# Reviewing a nanobody against a Streptomyces GTPase

A lone phenylalanine stands out in this binding site, on a patch of strands that mixes hydrophobic and acidic side chains and is edged by loops. The target is an EF-Tu/IF-2/RF-3 family GTPase from Streptomyces, possibly just one domain of it.

Target sequence: MEKPFLMSVEDVFCLQQGRMVMLTGRIERGRVRKGDEVEIVGLGVGATARVADIDASHVRIDEAGADMNVGVLLRGIAADAVERGHVLATPGSISAHACFAADITLKQVRV

Starting nanobody: DVQLQASGGGSVQAGGSLRLSCVASQNILTFLVMGWYRQVPGSQRERVALITSGDTDYAGSVEGRFTISRDNAKNSIYLQMNNLKPEDSAVYYCRAGIRGSYWGQGTQVTVSS

Modelled complex:
């Protein structure tokens, strides 16, 4: 069983006049795949979206794993609903309260 | 730290053209996104154009007149600005992102009627 996906959102880019957003960051654990459902988690937010595409190092790819710097492209999410400091994760794998504690937890589970 | 050097601004009459350049200190293929923003005094910076691995995107006010492009061999992006209007007058900044964003120094564009 693979680890649940987790990526801290470092930046947000609005594309296609707001119909698509790119969330950038480094994947902390797990893997994300084109077509996956993902959850945006943070204080005052909780939403699910489907991964439309993944961008890594100048190319679109179907799958990315831990330690990669990626842009995860999502449809159906307003760009102002996501900000730096939120996390993108496997649905149900992390709570909003855990986002505050996630910095401590991520340091402890890093291998 | 990433350094971005923007150039190519200047003064032109309405209807004219300018080409802006932004040279990066590292291989631009490592960035997830690059682009151009502009700012007039007293306003926030606004997005003008973005380029990713698979998309270009433009603000509605410049679509059809401006073209963003990339030259990997020169570690540069460009903004070709055609049919310039007085409302395009601003300081133009290049931006590059990998995990966060880096900004270049601005280059002034002034369009007279």
């Amino acid at each position: 069983m693979e680890k649940p996906f987790l990526m801290s959102v470092e930046d947000v880019f609005c594309l296609q006049q707001g119909r698509m957003v790119m969330l950038t960051g480094r994947i902390e654990r797990g893997r994300v795949r084109k077509g996956d459902e993902v959850e945006i988690v943070g204080l005052g937010v909780g939403a699910t979206a489907r991964v439309a595409d993944i961008d890594a190092s100048h190319v679109r790819i179907d799958e990315a794993g831990a330690d990669m710097n990626v842009g995860v492209l999502l449809r159906g999410i307003a760009a102002d609903a996501v900000e730096r400091g939120h996390v993108l994760a496997t649905p149900g794998s992390i709570s909003a309260h855990a986002c505050f504690a996630a910095d401590i937890t991520l340091k402890q589970v890093r291998v | 730290d990433v350094q971005l050097q923007a150039s190519g601004g200047g003064s032109v009459q309405a209807g004219g053209s300018l080409r802006l350049s932004c040279v990066a200190s590292q291989n631009i293929l490592t960035f997830l996104v690059m682009g151009w923003y502009r700012q007039v005094p007293g306003s926030q910076r606004e997005r003008v154009a973005l380029i990713t691995s698979g998309d270009t995107d433009y603000a509605g006010s410049v679509e059809g007149r401006f073209t963003i492009s990339r030259d990997n061999a020169k570690n540069s992006i460009y903004l070709q600005m055609n049919n310039l209007k007085p409302e395009d007058s601003a300081v133009y900044y290049c931006r590059a992102g990998i995990r966060g964003s880096y900004w270049g120094q601005g280059t002034q564009v002034t369009v007279s009627s």

Numbering runs sequentially along each chain, without an antibody scheme. All structures and outcomes here are a structural model's predictions, plausible but unverified by experiment.

At the start, the binder's CDR1 lies against target His58, Thr24 and Val70. CDR2 reaches from target Phe13 and Leu15 to Arg60, while CDR3 meets the acidic Glu10 and Asp11. Each step makes one or more swaps in the parent, the best design so far.

## Step 1: Position 32

The leucine 32 to lysine variant looks like a worse binder than the parent in the prediction. In CDR1, Leu32 rests on target Thr24, Ala56 and Val70, whereas the variant has no reliable placement. A charge is probably costly on this largely nonpolar patch, and the leucine stays.

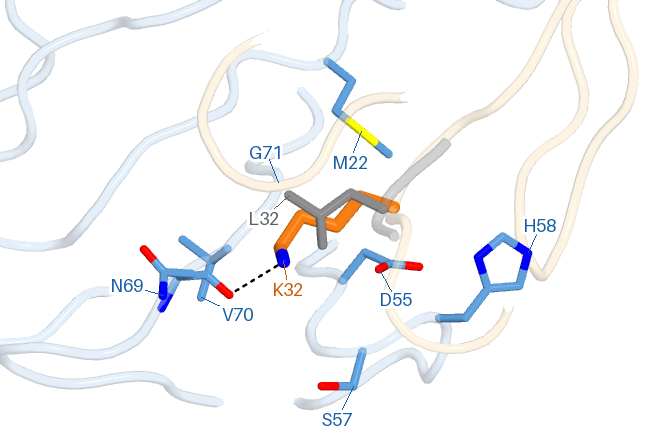
Leucine 32 to lysine near target Asp55, His58 and Val70, with the old side chain gray, the new one orange and target residues blue. The close-ups each come from a single predicted structure, whose polar contacts are dashed; the text counts only contacts that most of the models share.

## Step 2: Positions 33 and 50

With valine 33 to isoleucine and leucine 50 to isoleucine, predicted binding probably persists unchanged. Both original residues, in CDR1 and CDR2 respectively, lean on target Phe13. Ile33 keeps that contact and Ile50 moves to target Leu15. The surface seems to accept similar hydrocarbon shapes, and the parent stands.

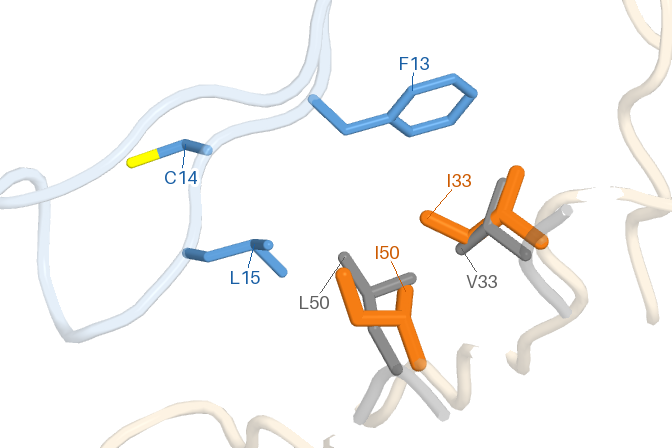
Valine 33 to isoleucine and leucine 50 to isoleucine beside target Phe13, Cys14 and Leu15.

## Step 3: Positions 95 and 99

If arginine 95 to tryptophan and arginine 99 to tyrosine are engineered into CDR3, the target is expected to find the binder a far looser partner. Arg95 forms a salt bridge with target Asp11, and Arg99 with Glu10. The variant cannot be placed with confidence and is dropped. Lost charge pairing or added ring bulk could be responsible.

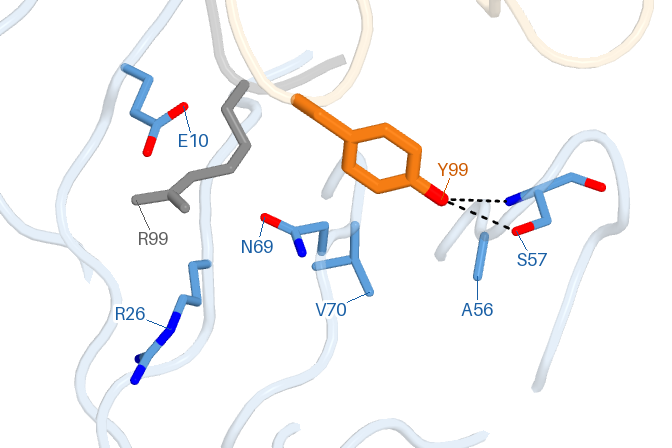
Arginine 99 to tyrosine near target Glu10, Arg26 and Asn69.

## Step 4: Position 55

Against the parent, aspartate 55 to threonine likely ties on predicted binding. The binder's Asp55, in CDR2, forms a salt bridge with target Arg60, which threonine only grazes. That pair apparently contributes little, as is common where water competes for the charges. The parent is kept.

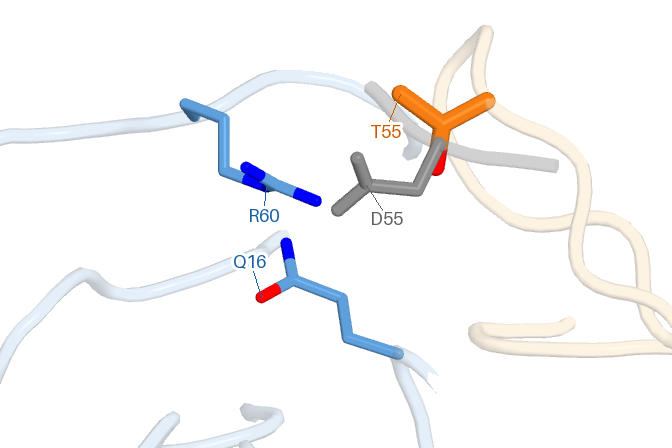
Binder aspartate 55 to threonine beside target Gln16 and Arg60.

## Step 5: Positions 32 and 100

With leucine 32 to glutamate and glycine 100 to proline, modelled engagement of the target wanes sharply. No dependable complex emerges, and both swaps are discarded. Glutamate brings charge to the patch around target Val70, as lysine did. Proline may also constrain CDR3, where Gly100 skims target Glu10 and Asp11, so the blame cannot be divided.

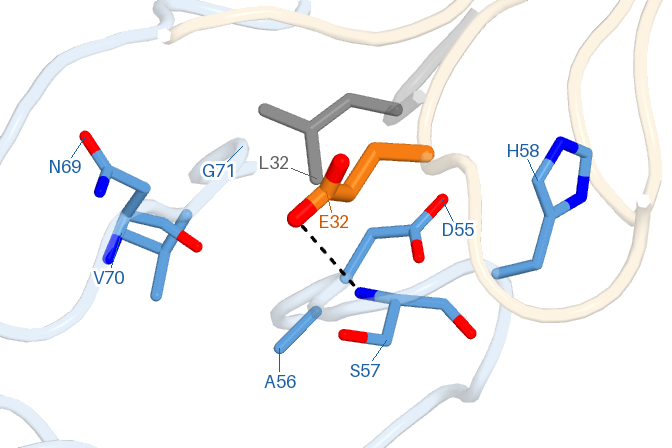
Leucine 32 to glutamate near target Asp55, Ala56 and Val70.

## Step 6: Position 29

The leucine 29 to methionine variant looks, in the model, like neither a better nor a worse binder than the parent. Either CDR1 side chain lies against target His58, suggesting that a flexible hydrophobe serves equally well. Binder Asp55 gains a hydrogen bond to target Gln16 without evident benefit. Leu29 remains.

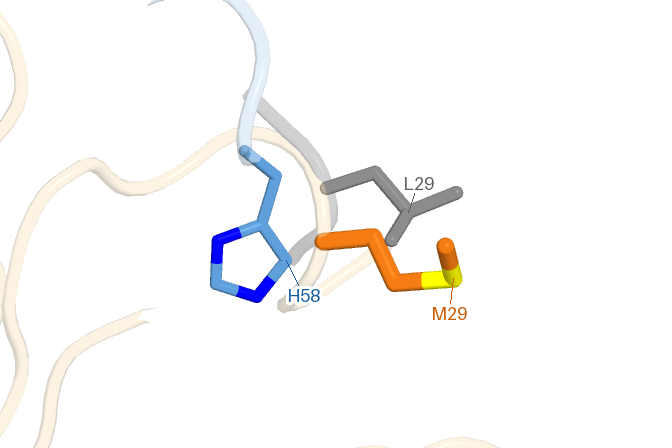
Leucine 29 to methionine against target His58.

## Step 7: Position 54

For the glycine 54 to tryptophan variant, computed binding probably improves. In CDR2, Gly54 hardly reaches target Arg60, but the indole spreads over target Asp55, His58, Val59 and Arg60. Binder Leu29 gains a backbone-to-backbone hydrogen bond with His58, while binder Ser53 loses contact with target Asp55 and His58. Covering unused surface seems to outweigh those losses, and this variant becomes the parent.

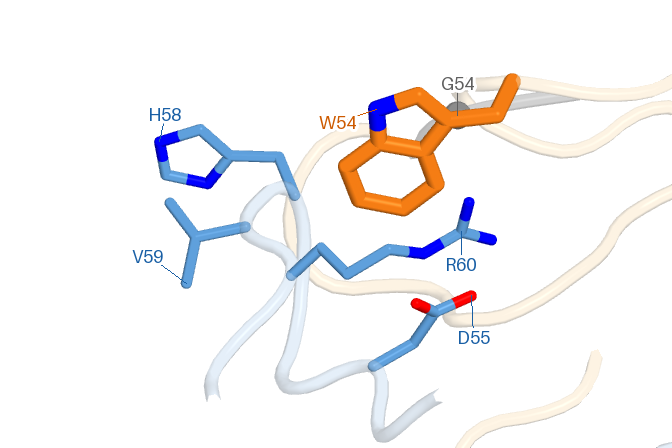
Glycine 54 to tryptophan beside target Asp55, His58, Val59 and Arg60.

## Step 8: Positions 30, 54 and 99

If threonine 30 to asparagine, tryptophan 54 to aspartate and arginine 99 to serine are introduced, the target should find a looser partner, by prediction. Neither Asn30 in CDR1 nor Asp54 holds a lasting contact. Ser99 retains target Glu10, Gly25 and Thr24 but lets go of Arg26 and Asn69. Losing the indole is the likeliest cost, though it is not isolated. The parent stays.

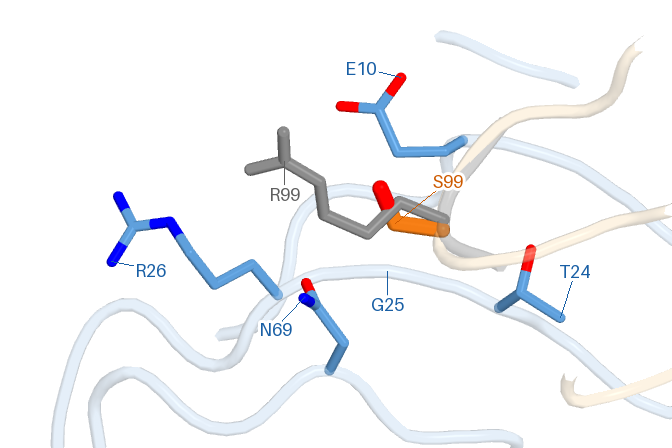
Arginine 99 to serine near target Glu10, Thr24, Arg26 and Asn69.

## Step 9: Position 50

Against the parent, leucine 50 to lysine likely loses heavily on predicted binding. Leu50 sits on target Phe13 and Leu15, and the lysine variant finds no convincing pose. These hydrophobic side chains offer nothing to replace the water a buried charge gives up, which probably explains the loss. The swap is rejected.

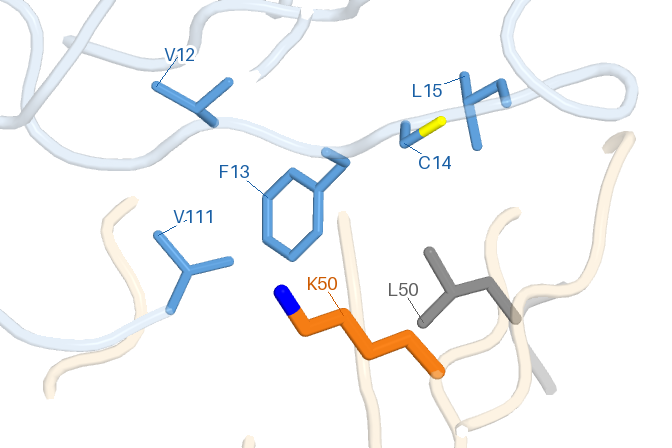
Leucine 50 to lysine beside target Phe13, Cys14 and Leu15.

## Step 10: Positions 29 and 54

With leucine 29 to lysine and tryptophan 54 to glycine, computed engagement falls steeply. Lys29 merely brushes target His58, losing leucine's packing and backbone hydrogen bond, and Gly54 vacates the indole's surface. New hydrogen bonds from binder Thr52 and Ser53 do not compensate. The drop exceeds the gain in step 7, suggesting that lysine adds its own cost. Neither swap is kept.

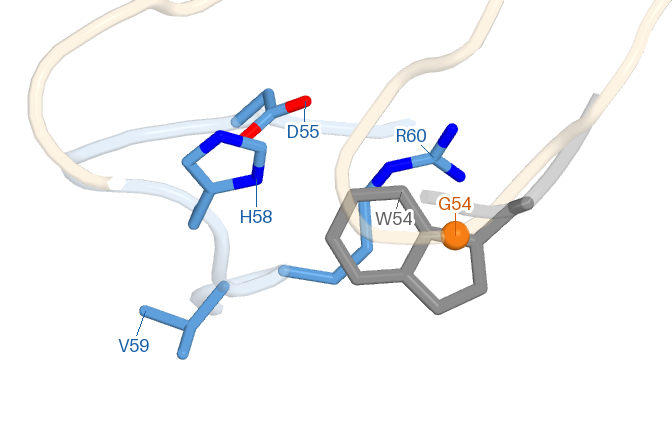
Tryptophan 54 to glycine beside target Asp55, His58, Val59 and Arg60.

## Step 11: Positions 98 and 99

The variant with isoleucine 98 to glycine and arginine 99 to glycine looks like a better binder than the parent in the model. Ile98 makes little contact, while Arg99 lies on target Glu10, Gly25, Arg26 and Asn69, close to Arg26's like charge. The glycines only skim the target. Meanwhile, binder Ser53 and the backbone of Phe31 gain hydrogen bonds to target His58, though binder Leu32 loses some packing.

Relieved repulsion or a more flexible CDR3 may let the binder settle differently, but neither swap is tested alone. Both carry forward.

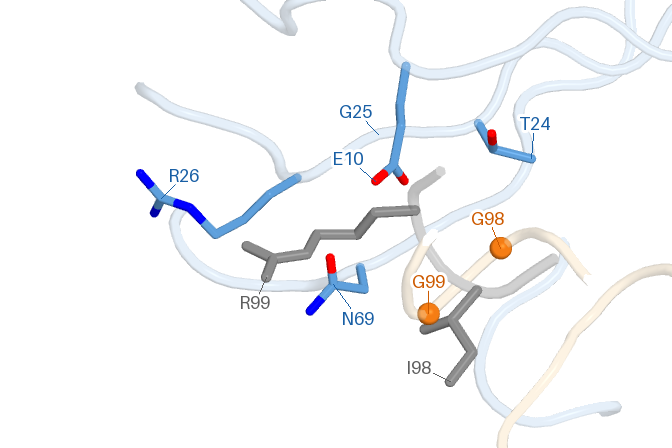
Isoleucine 98 to glycine and arginine 99 to glycine near target Glu10, Thr24, Arg26 and Asn69.

## Step 12: Position 28

For the isoleucine 28 to valine variant, predicted binding probably stays where it is. Ile28, in CDR1, just reaches target His58, and the shorter valine has no persistent contact. There seems to be little to lose at this fringe, and the parent is unchanged.

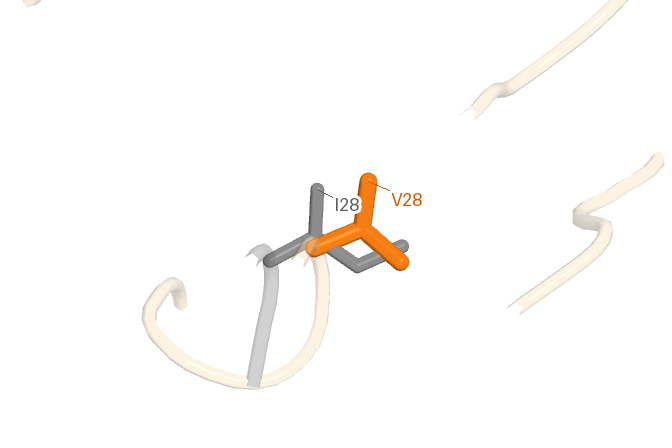
Isoleucine 28 to valine, with no target residue near enough to draw.

## Step 13: Positions 33 and 57

If valine 33 to tyrosine and aspartate 57 to phenylalanine are built in, the binder is predicted to be a much looser partner. Val33 touches target Phe13 and Met22. Asp57, in CDR2, lies on target Leu15 and hydrogen-bonds to the backbone of Gln16 and Gln17, bonds that phenylalanine's ring cannot make. With no trustworthy pose, the swaps' effects cannot be separated, and both are dropped.

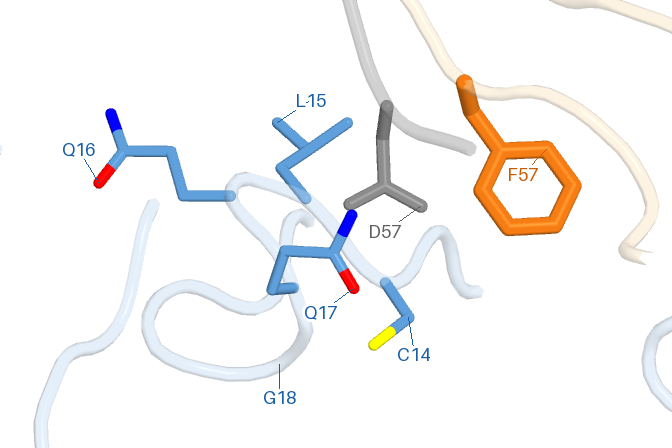
Aspartate 57 to phenylalanine near target Leu15, Gln16 and Gln17.

## Step 14: Positions 31, 33 and 101

Against the parent, the combination of phenylalanine 31 to valine, valine 33 to tryptophan and serine 101 to tyrosine likely wins on predicted binding. Val31 preserves the backbone hydrogen bond to target His58. Trp33 keeps target Phe13, leaves Met22, and both covers and hydrogen-bonds to Asp11. In CDR3, Tyr101 retains serine's hydrogen bond to Asp11, packs against it and adds a hydrogen bond to target Glu10.

The pose shifts, bringing binder framework Arg47 onto Phe13 and Leu32 back onto target Thr24. Rings with hydrogen-bond donors plausibly suit acids lying beside a phenylalanine, but the credit belongs to the set, which becomes the parent.

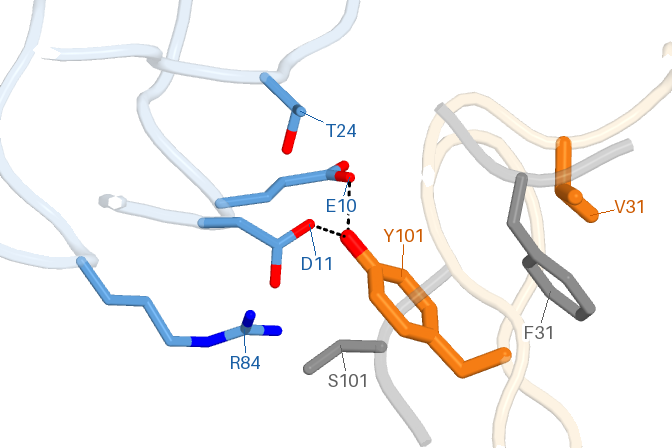
Serine 101 to tyrosine and phenylalanine 31 to valine, with target Glu10, Asp11, Thr24 and Arg84.

## Step 15: Positions 50, 52 and 57

With leucine 50 to glutamine, threonine 52 to serine and aspartate 57 to serine, predicted engagement weakens greatly. Leu50 covers target Phe13 and Thr52 meets Met22, while Asp57 now only grazes Cys14 and Leu15. The variant has no reliable fit, probably because CDR2 sheds nonpolar surface over these hydrophobic residues. The parent is retained.

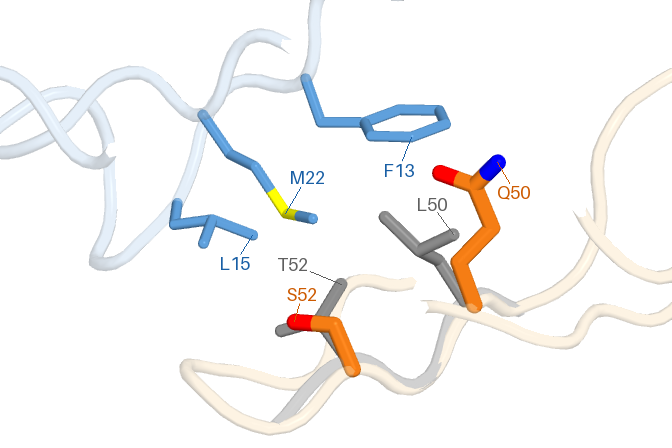
Leucine 50 to glutamine and threonine 52 to serine, laid onto the parent's pose near target Phe13, Leu15 and Met22.

## Step 16: Positions 32 and 53

The variant with leucine 32 to threonine and serine 53 to threonine looks like a far worse binder in the prediction. Thr32 keeps target Val70 but loses Thr24. In CDR2, Thr53 keeps the hydrogen bond to target Asp55 and adds one to His58, but loses the backbone bond to Arg60. Binder Trp54 slips off target Arg60 and Val72, and Leu29 off His58. Branching near the backbone may disturb the neighbors' fit. Both swaps are discarded.

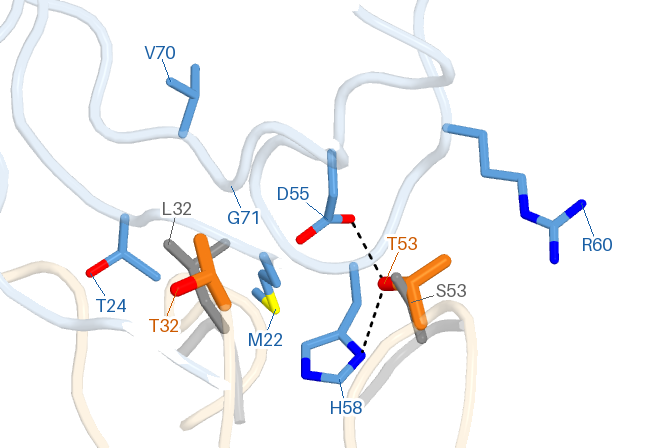
Leucine 32 to threonine and serine 53 to threonine near target Thr24, Asp55, His58, Arg60 and Val70.

## Step 17: Positions 31, 54 and 101

With valine 31 to phenylalanine, tryptophan 54 to arginine and tyrosine 101 to serine, modelled binding probably deteriorates. In this parent, Trp54 nestles among target Met22, Ile54, Arg60, Val72 and Leu73 and hydrogen-bonds to Asp53. Arg54 keeps only Arg60, a like charge. Ser101 loses hold of target Glu10 and Asp11, while Phe31 keeps the backbone bond to His58. Losing the tryptophan and tyrosine contacts is the probable cause, and the parent stands.

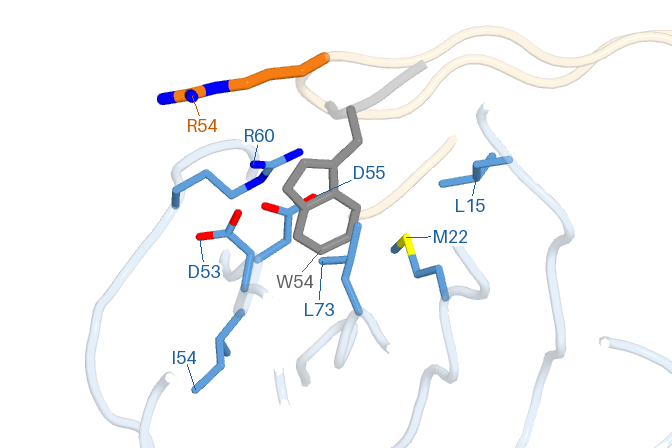
Tryptophan 54 to arginine among target Met22, Asp53, Arg60 and Leu73.

## Step 18: Positions 32 and 101

If leucine 32 to isoleucine and tyrosine 101 to proline are installed, the target is expected to find a looser partner. Ile32 keeps target Thr24 and Val70 and adds Asp55, but Pro101 has no donor for Glu10 or Asp11 and loses contact. Binder Leu29 and Val31 also release target His58. The missing tyrosine seems the simpler explanation, although isoleucine may contribute. Neither swap carries forward.

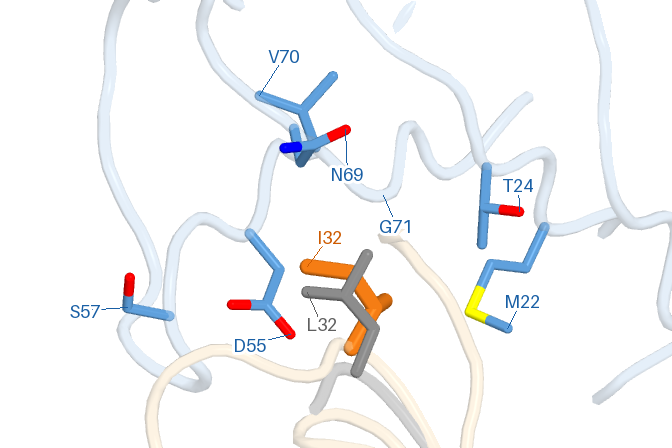
Leucine 32 to isoleucine near target Thr24, Asp55 and Val70.

## Step 19: Positions 50 and 101

Against the parent, leucine 50 to arginine with tyrosine 101 to tryptophan likely loses by a wide margin on predicted binding. No credible pose emerges. Arginine puts a charge beside target Phe13, echoing step 9, and tryptophan removes tyrosine's hydroxyl from beside Glu10 and Asp11. The charge may be enough to explain the result, leaving Trp101's effect unknown. The parent is kept.

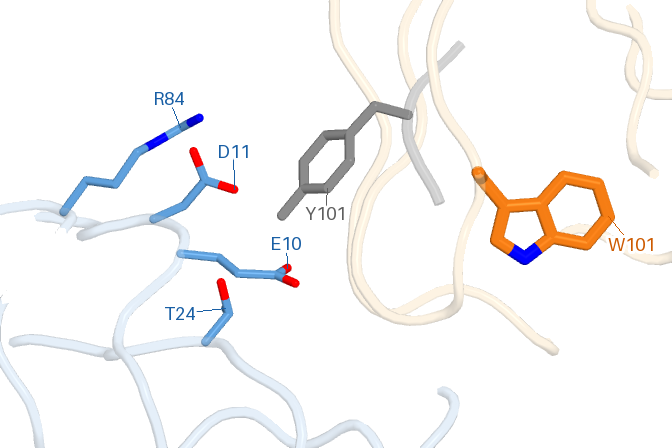
Tyrosine 101 to tryptophan near target Glu10, Asp11 and Arg84.

## The resulting design

The best design is the step 14 variant: DVQLQASGGGSVQAGGSLRLSCVASQNILTVLWMGWYRQVPGSQRERVALITSWDTDYAGSVEGRFTISRDNAKNSIYLQMNNLKPEDSAVYYCRAGGGGYYWGQGTQVTVSS

It carries Val31, Trp33, Trp54, Gly98, Gly99 and Tyr101. It is predicted to bind far better than the starting nanobody, with a confidently modelled interface.

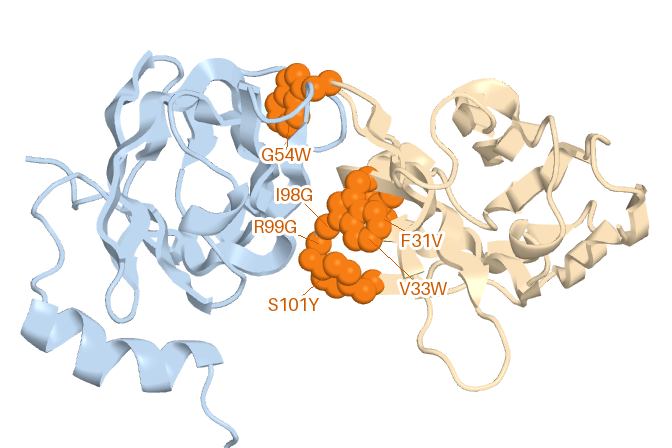
The final complex, with the target pale blue, the binder pale orange and side chains that differ from the start as orange spheres.

## What this target wants

The predictions favor tryptophan at binder position 54, in the hollow between target Met22, Arg60 and Leu73. This is the only gain traced to a single swap. They also favor leucine at binder positions 50 and 32, covering target Phe13 and the Thr24 and Val70 patch, respectively. At target His58, they favor a flexible hydrophobe at binder position 29 and a backbone hydrogen bond from position 31. Binder Thr52 and Ser53 complete the CDR2 contact.

At target Glu10 and Asp11, the favored arrangement uses aromatic hydrogen-bond donors, binder Trp33 and Tyr101, with glycines at 98 and 99, although the evidence comes from combined swaps. Binder positions 28 and 55 appear tolerant of the modest changes tried.

The predictions argue against charged or polar side chains at binder positions 32 and 50, lysine at 29, and giving up the rings at 54 and 101. Overall, they favor well-fitted nonpolar and aromatic surface over reliance on salt bridges.